Biochemist: This site on a putative Zn peptidase mixes greasy helical side chains with charged groups and loop backbone, so a binder has to cover the grease without stranding polar atoms. What is the starting point?

The target: MKNVIHKSVEFLVKKHKTNNPFEIASAENIIVIEEPLGSINGYYNKFVRQKMIHVNSDLSYSKQLFTCGHELGHAIHHPNANTPFLMNNTFYSINKLERQANMFAAQLLIPADIFIYYEGYSFEHISKAEYIPIELLKLRYEMLTSYYNCL

The starting nanobody, numbered sequentially along its chain: QVQLVESGGGSVQAGGSLRLSCAASGSVSNILMMGWYRQAPGKQRELVAAIFRNGQILYADFVKGRFTISRDNAKNTVYLQMNSLKPEDTAVYYCKALLLTPDEDGILLSYWGQGTQVTVSS

Co-folded model of the target and the binder:
Amino acid sequence: MKNVIHKSVEFLVKKHKTNNPFEIASAENIIVIEEPLGSINGYYNKFVRQKMIHVNSDLSYSKQLFTCGHELGHAIHHPNANTPFLMNNTFYSINKLERQANMFAAQLLIPADIFIYYEGYSFEHISKAEYIPIELLKLRYEMLTSYYNCL
Amino acid sequence: QVQLVESGGGSVQAGGSLRLSCAASGSVSNILMMGWYRQAPGKQRELVAAIFRNGQILYADFVKGRFTISRDNAKNTVYLQMNSLKPEDTAVYYCKALLLTPDEDGILLSYWGQGTQVTVSS
Repeated sequence: MKNVIHKSVEFLVKKHKTNNPFEIASAENIIVIEEPLGSINGYYNKFVRQKMIHVNSDLSYSKQLFTCGHELGHAIHHPNANTPFLMNNTFYSINKLERQANMFAAQLLIPADIFIYYEGYSFEHISKAEYIPIELLKLRYEMLTSYYNCL
Repeated sequence: QVQLVESGGGSVQAGGSLRLSCAASGSVSNILMMGWYRQAPGKQRELVAAIFRNGQILYADFVKGRFTISRDNAKNTVYLQMNSLKPEDTAVYYCKALLLTPDEDGILLSYWGQGTQVTVSS
């Protein structure tokens, strides 16, 4: 069985000719709301058949990008779940659904050739240089060493 | 800690084919990616194709479907099937393995083979 997350990311990127989760969400009829959320990075919900992604407007752009990618993962793979994103400014996965949403964001936003480009560097260095949350970078590396866990 | 041995290079007429092989030995369980690079005289070494441990493949744009990378996991060997060869494909072809060092400070390191000459005559 092929990995469902990898296939869905490939499909969406090919269909919409972008890896930008804000653009993909718009094209998929998902409303994205940027609003202050205090310590919460964002969340996904569905209200009266309308999918909505909420992104904390107080985050840096790079954190908003990865947050939107994570919530898009919920919108695509967990459409009927209300799964608030409660990680304290990190993309550290705490359960299966959150891990799957992180895998979606990592697949969408972290190209495999980043590890080729950064030969001789640590993950901490790459994370700082590319504005990538280190937990998602580590997850992307794991995904390249094995099949996805979400089938 | 990883040793790479290339084979399969040689001379061929334009339009011909060659198959390169790269056998990996040593600490092969930590390899993230194996790939082929080439270097023509006076030029920088450039990626041709790479295969990741999960099976994801990358090709350089100049390949344009002429080359195919594949892997035999039982032999820890990667192959580069080169079809429709052109004189501009003349280069030394190097095998590369990329891995993460196992300690907590993990650094991406590469190991290179010795290279194999490919010569394509017009």

Structural biologist: The binder's L32, M33, F52 and L98 cover a patch formed by the target's F115, I116, Y141 and L144. CDR2 hydrogen-bonds to the target backbone around L144, while CDR3 follows the loop from E119 to F123. All structures and outcomes here are computed predictions, plausible but unverified by experiment. Each design is compared with its parent, the best one so far.

Biochemist: Is L100I, in CDR3, bad news for binding?

Structural biologist: Yes, the prediction is bad news. Isoleucine touches the target's F123 and Y141 just as leucine does, though the binder's I107 loses contact with Y121. A small shift of the loop may be responsible, but the contacts explain little.

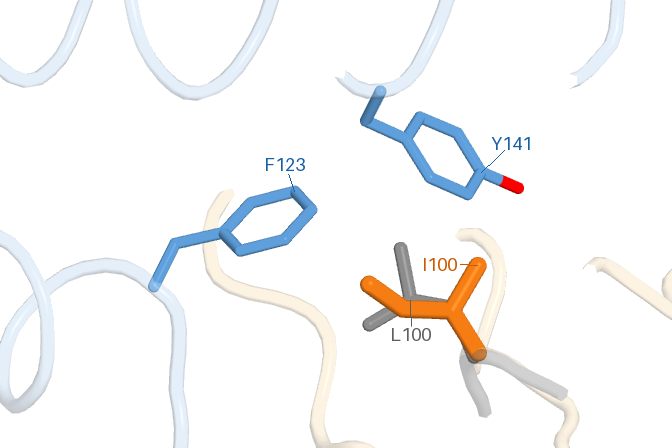
L100I beside the target's F123 and Y141, with the old side chain in gray, the new one in orange and target residues in blue. Each close-up shows one of several predicted models, with close polar atoms joined by dashes; the text counts only contacts that most of the models share.

Biochemist: Does combining L32Y in CDR1 with L58R in CDR2 damage the interface?

Structural biologist: Yes, binding likely suffers badly, and the model cannot place the binder reliably. In the parent, L32 nestles among the target's F115, Y141 and L144, and L58 rests against D113. Tyrosine may crowd that hydrophobic patch, but either substitution could be responsible.

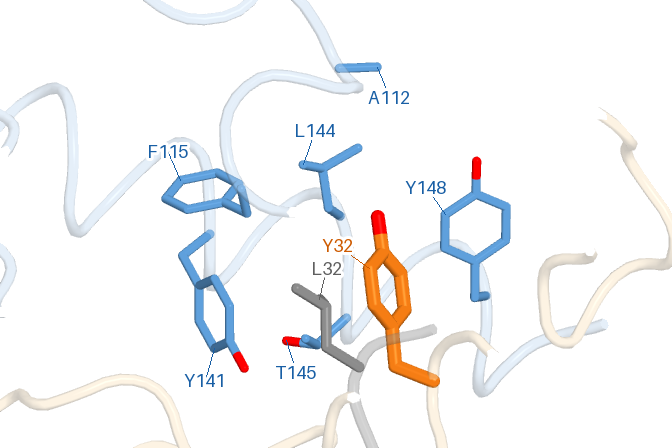
L32Y with the target's F115, Y141, L144 and their neighbours.

Biochemist: Were the binder to carry G106Y, how would it fare?

Structural biologist: Likely on par with the parent, which stays. This CDR3 glycine only grazes the target. Tyrosine leans against the target's F123 and K138 and makes a backbone hydrogen bond with F123, which the binder's L108 now also reaches. However, its I107 leaves G120 and Y121, so gains and losses may cancel.

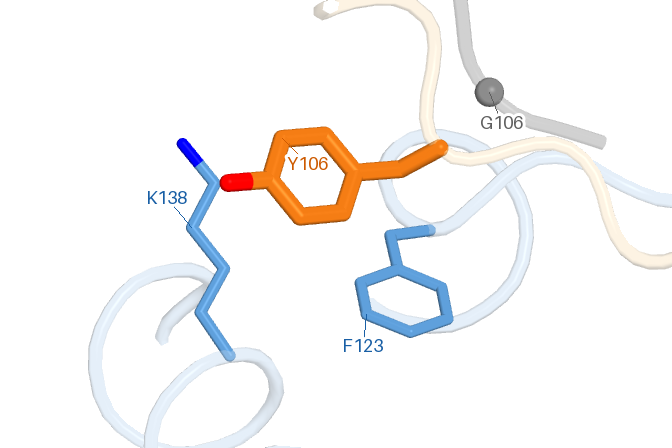
G106Y with the target's F123 and K138.

Biochemist: Is S110G, further along CDR3, bad news?

Structural biologist: Yes, it is predicted to bind less well. Serine touches and hydrogen-bonds to the target's E119, whereas glycine offers only a backbone bond. The binder's L99 and L100 gain backbone bonds to Y141, but L100 loses its hydrophobic contact with F123 and Y141, and L32 with F115. I infer that serine helps seat the loop.

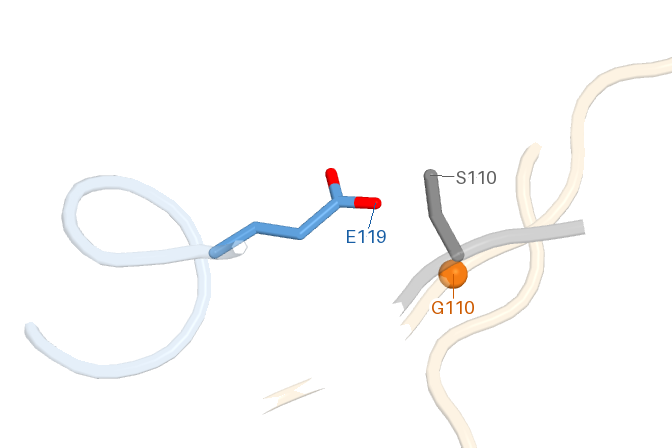
S110G with the target's E119.

Biochemist: Does K96Y damage the interface?

Structural biologist: Yes, predicted binding suffers greatly. K96, at the base of CDR3, forms a salt bridge with the target's E119. Tyrosine has no positive charge to offer and merely brushes I116. The lost charge pair is the probable cause.

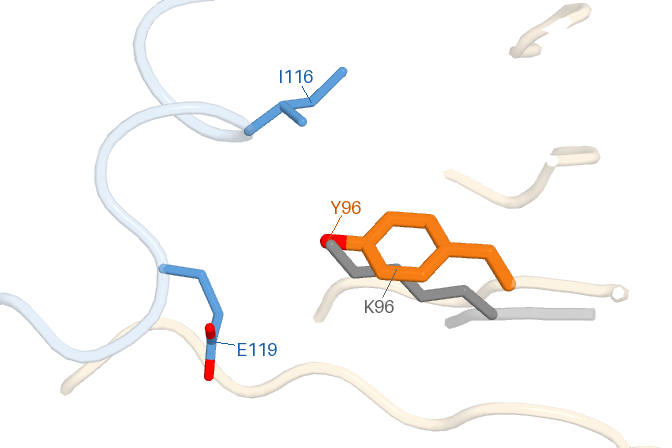
K96Y with the target's I116 and E119.

Biochemist: With both L108T and S110N in CDR3, how would the binder fare?

Structural biologist: Likely far worse than the parent, with no dependable docking arrangement. The parent's L108 lies against the target's F115 and pairs its backbone with G120 and Y121, while S110 bonds to E119. Threonine offers less hydrophobic surface and asparagine is bulkier than serine, but their effects cannot be separated.

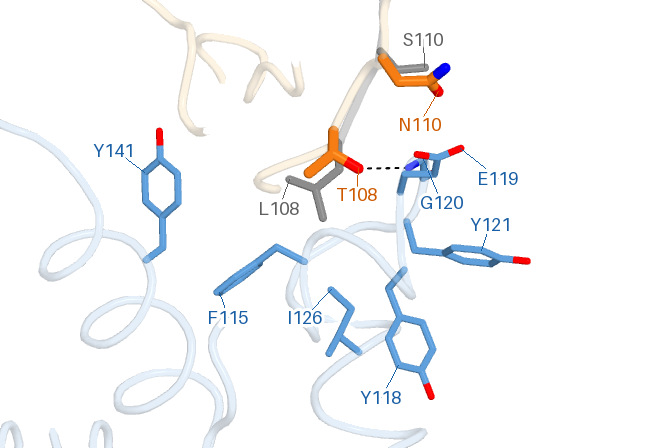
L108T and S110N with the target's F115, E119, G120, Y121 and nearby residues.

Biochemist: Is S110Q by itself bad news?

Structural biologist: Yes, very bad news in the model, which finds no convincing complex. Glutamine can donate a hydrogen bond, but its longer arm may overshoot the target's E119. Together with the glycine result, that suggests a need for a short polar side chain.

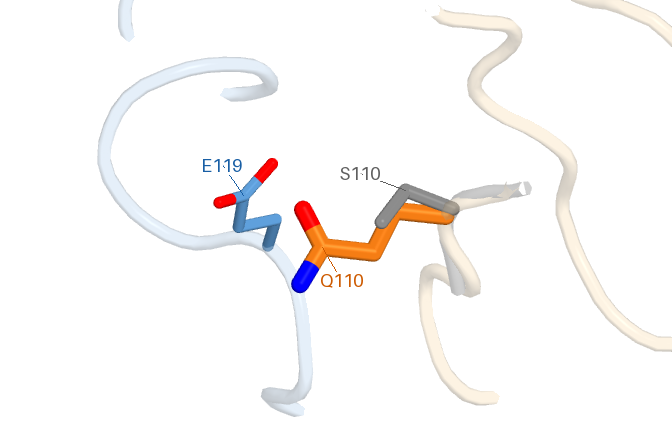
S110Q with the target's E119.

Biochemist: Does L98F, also in CDR3, harm the interface?

Structural biologist: Yes, binding likely suffers severely, and the binder's placement becomes uncertain. Leucine fits against the target's F115, I116 and E119. Phenylalanine is hydrophobic too, but its rigid ring may be too large for that space.

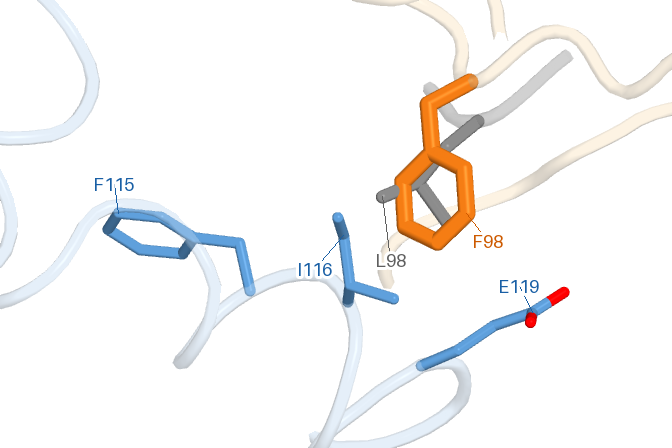
L98F with the target's F115, I116 and E119.

Biochemist: Were CDR2 to carry F52I, how would the design compare?

Structural biologist: Likely worse than the parent. Phenylalanine spans the target's A112, I116 and L144. Isoleucine keeps A112 and I116 and meets D113, but lets go of L144. The binder's N54 also loses its hydrogen bonds to the backbone of M143 and L144. Despite new contacts with Y141 and Y118 elsewhere, CDR2 seems less well anchored.

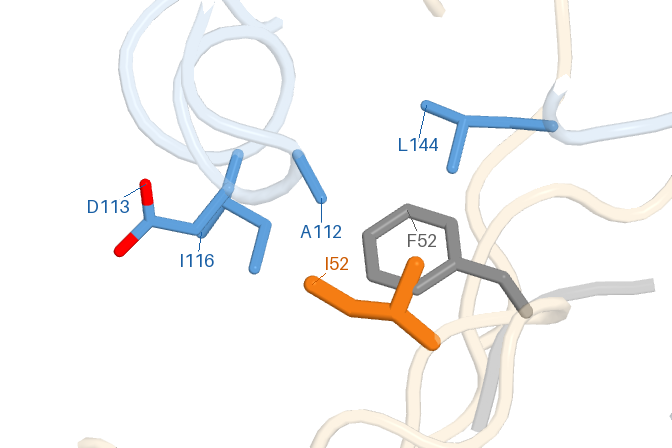
F52I with the target's A112, D113, I116 and L144.

Biochemist: Is G106E bad news for binding?

Structural biologist: No, it is predicted to be neither good nor bad, so the parent stays. Where glycine hardly engages, glutamate forms a salt bridge with the target's K138, touches F123 and bonds to its backbone. Like tyrosine, it adds contacts without benefit, perhaps because they only repay the cost of shedding water and ordering the loop.

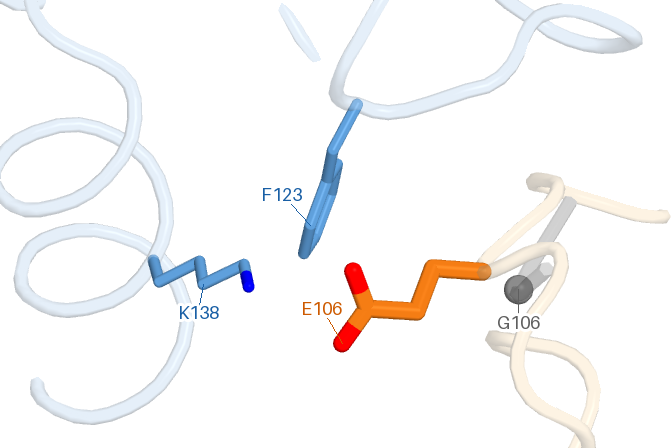
G106E with the target's F123 and K138.

Biochemist: Does N54W, in CDR2, damage the interface?

Structural biologist: Yes, expected binding falls sharply, and no trustworthy complex emerges. Asparagine sits against the target's M143, L144 and S146, bonding to the M143 backbone through its side chain and to L144 through its own backbone. Tryptophan is probably too bulky for such a close approach.

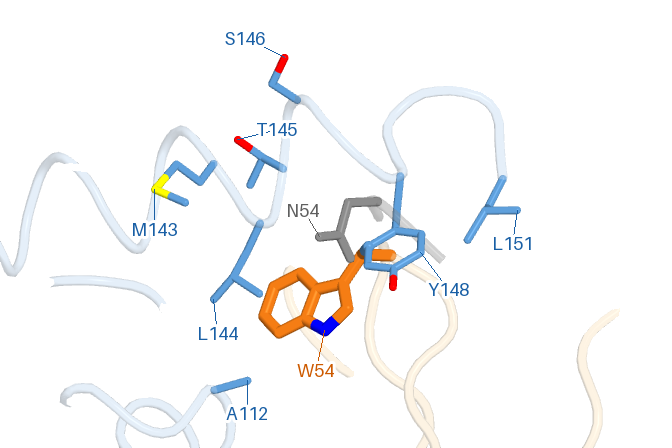
N54W with the target's M143, L144, S146 and surrounding residues.

Biochemist: How would a binder with Q56E fare?

Structural biologist: Likely better than the parent, and it becomes the new parent. This CDR2 glutamine only skims the target. Glutamate, nearly the same size, forms a salt bridge with the target's R140, hydrogen-bonds to Q107 and touches H6 and L144. The binder's L98 slips off F115, but the matched charge apparently outweighs that.

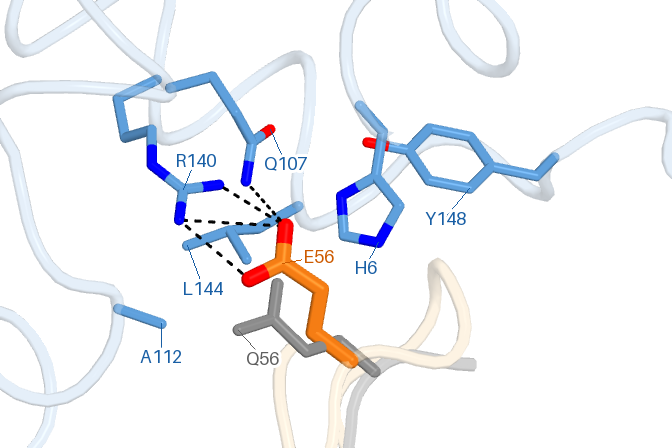
Q56E with the target's H6, Q107, R140, L144 and their neighbours.

Biochemist: On that parent, is N54R bad news?

Structural biologist: Yes, the predicted loss is large. Arginine keeps the backbone bond with the target's L144, but gives up asparagine's bond to M143 and lies along T145 and Y147. The binder's E56 also loses its bond to Q107. As with tryptophan, I suspect the size of the side chain.

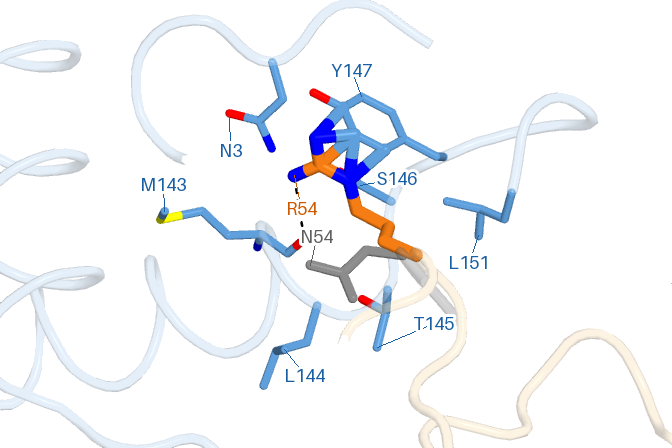
N54R with the target's M143, L144, T145, Y147 and nearby residues.

Biochemist: Does F52I damage the interface now that E56 is present?

Structural biologist: Yes, binding likely suffers heavily, and this time the model settles on no reliable arrangement. The parent's ring still spans the target's A112, I116 and L144. E56 evidently cannot make up for replacing it with a shorter, branched side chain.

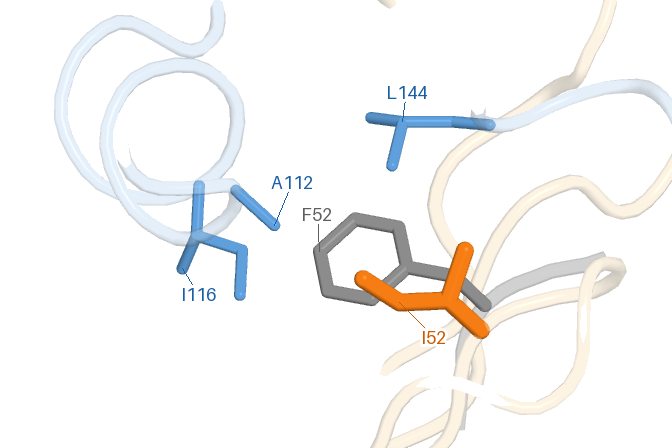
F52I with the target's A112, I116 and L144.

Biochemist: Were the binder to carry N54G, how would it do?

Structural biologist: Likely better than the parent, so G54 is carried forward with E56. Glycine keeps only the backbone bond with the target's L144. The binder's L98 regains F115 and L108 reaches F123, although L32 leaves L144 and E56 loses Q107. Since the bonds to M143 and Q107 go here too, their loss hardly explains the arginine result. Glycine may simply let the turn settle more comfortably.

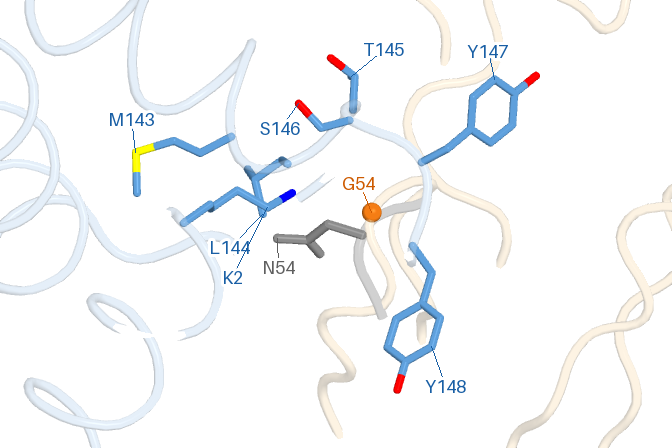
N54G with the target's M143, L144, Y148 and surrounding residues.

Biochemist: Are L99T and L100V together, in CDR3, bad news?

Structural biologist: No, they are predicted to be good news, and both join the parent. Neither leucine nor threonine at 99 holds a lasting target contact, and valine keeps leucine's partners, F123 and Y141. The binder's D105 and G106 gain backbone bonds with F123 and L108 meets Y118, while I107 leaves G120 and Y121 and L32 leaves T145. The loop may sit better, but neither substitution can be credited alone.

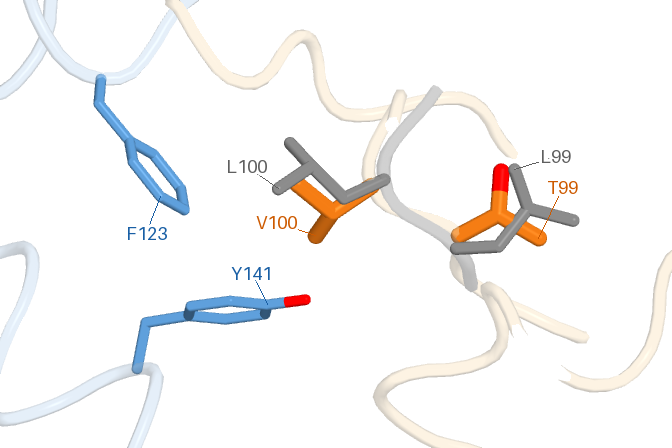
L100V and L99T with the target's F123 and Y141.

Biochemist: Does F52M damage the interface?

Structural biologist: Yes, binding likely suffers a great deal. Methionine reaches the target's A112 and L144 but misses I116. The binder's L58 picks up A112, while L108 loses E119. Isoleucine drops one side of this patch and methionine the other, suggesting that the broad ring is needed to span it.

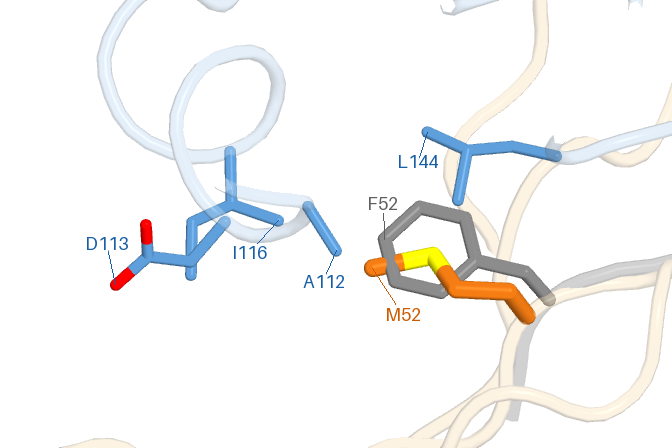
F52M with the target's A112, D113, I116 and L144.

Biochemist: Which design comes out best overall?

Structural biologist: The one carrying N54G, Q56E, L99T and L100V. It is predicted to bind far better than the start, with a confidently modelled interface.

Its sequence: QVQLVESGGGSVQAGGSLRLSCAASGSVSNILMMGWYRQAPGKQRELVAAIFRGGEILYADFVKGRFTISRDNAKNTVYLQMNSLKPEDTAVYYCKALTVTPDEDGILLSYWGQGTQVTVSS

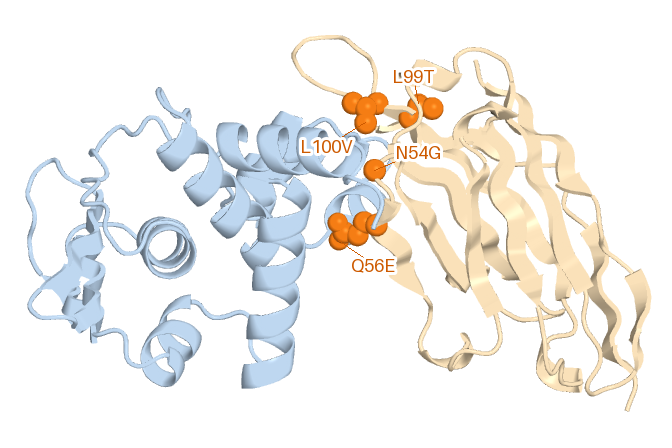
The final complex, with the target in pale blue, the binder in pale orange and the side chains that differ from the start as orange spheres.

Biochemist: So what does this target want from a binder?

Structural biologist: The predictions favor a closely fitted hydrophobic centre: the binder's F52 across the target's A112, I116 and L144, and L98 against F115 and I116, flanked by L32, M33 and L108. They favor complementary charges around it, with the binder's K96 facing E119 and E56 facing R140, and a short serine at 110 to hydrogen-bond with E119.

They also favor close backbone pairing, from the binder's G54 to the target's L144 and from CDR3 to G120, Y121 and F123. Valine at 100 suits F123 and Y141, at least alongside T99, whereas isoleucine there fares worse in the starting design.

The changes to avoid, by these predictions, are bulk at binder positions 54 and 98, losing the ring at 52 or the positive charge at 96, and lengthening or removing the side chain at 110. Extra contacts from position 106 bring no expected gain.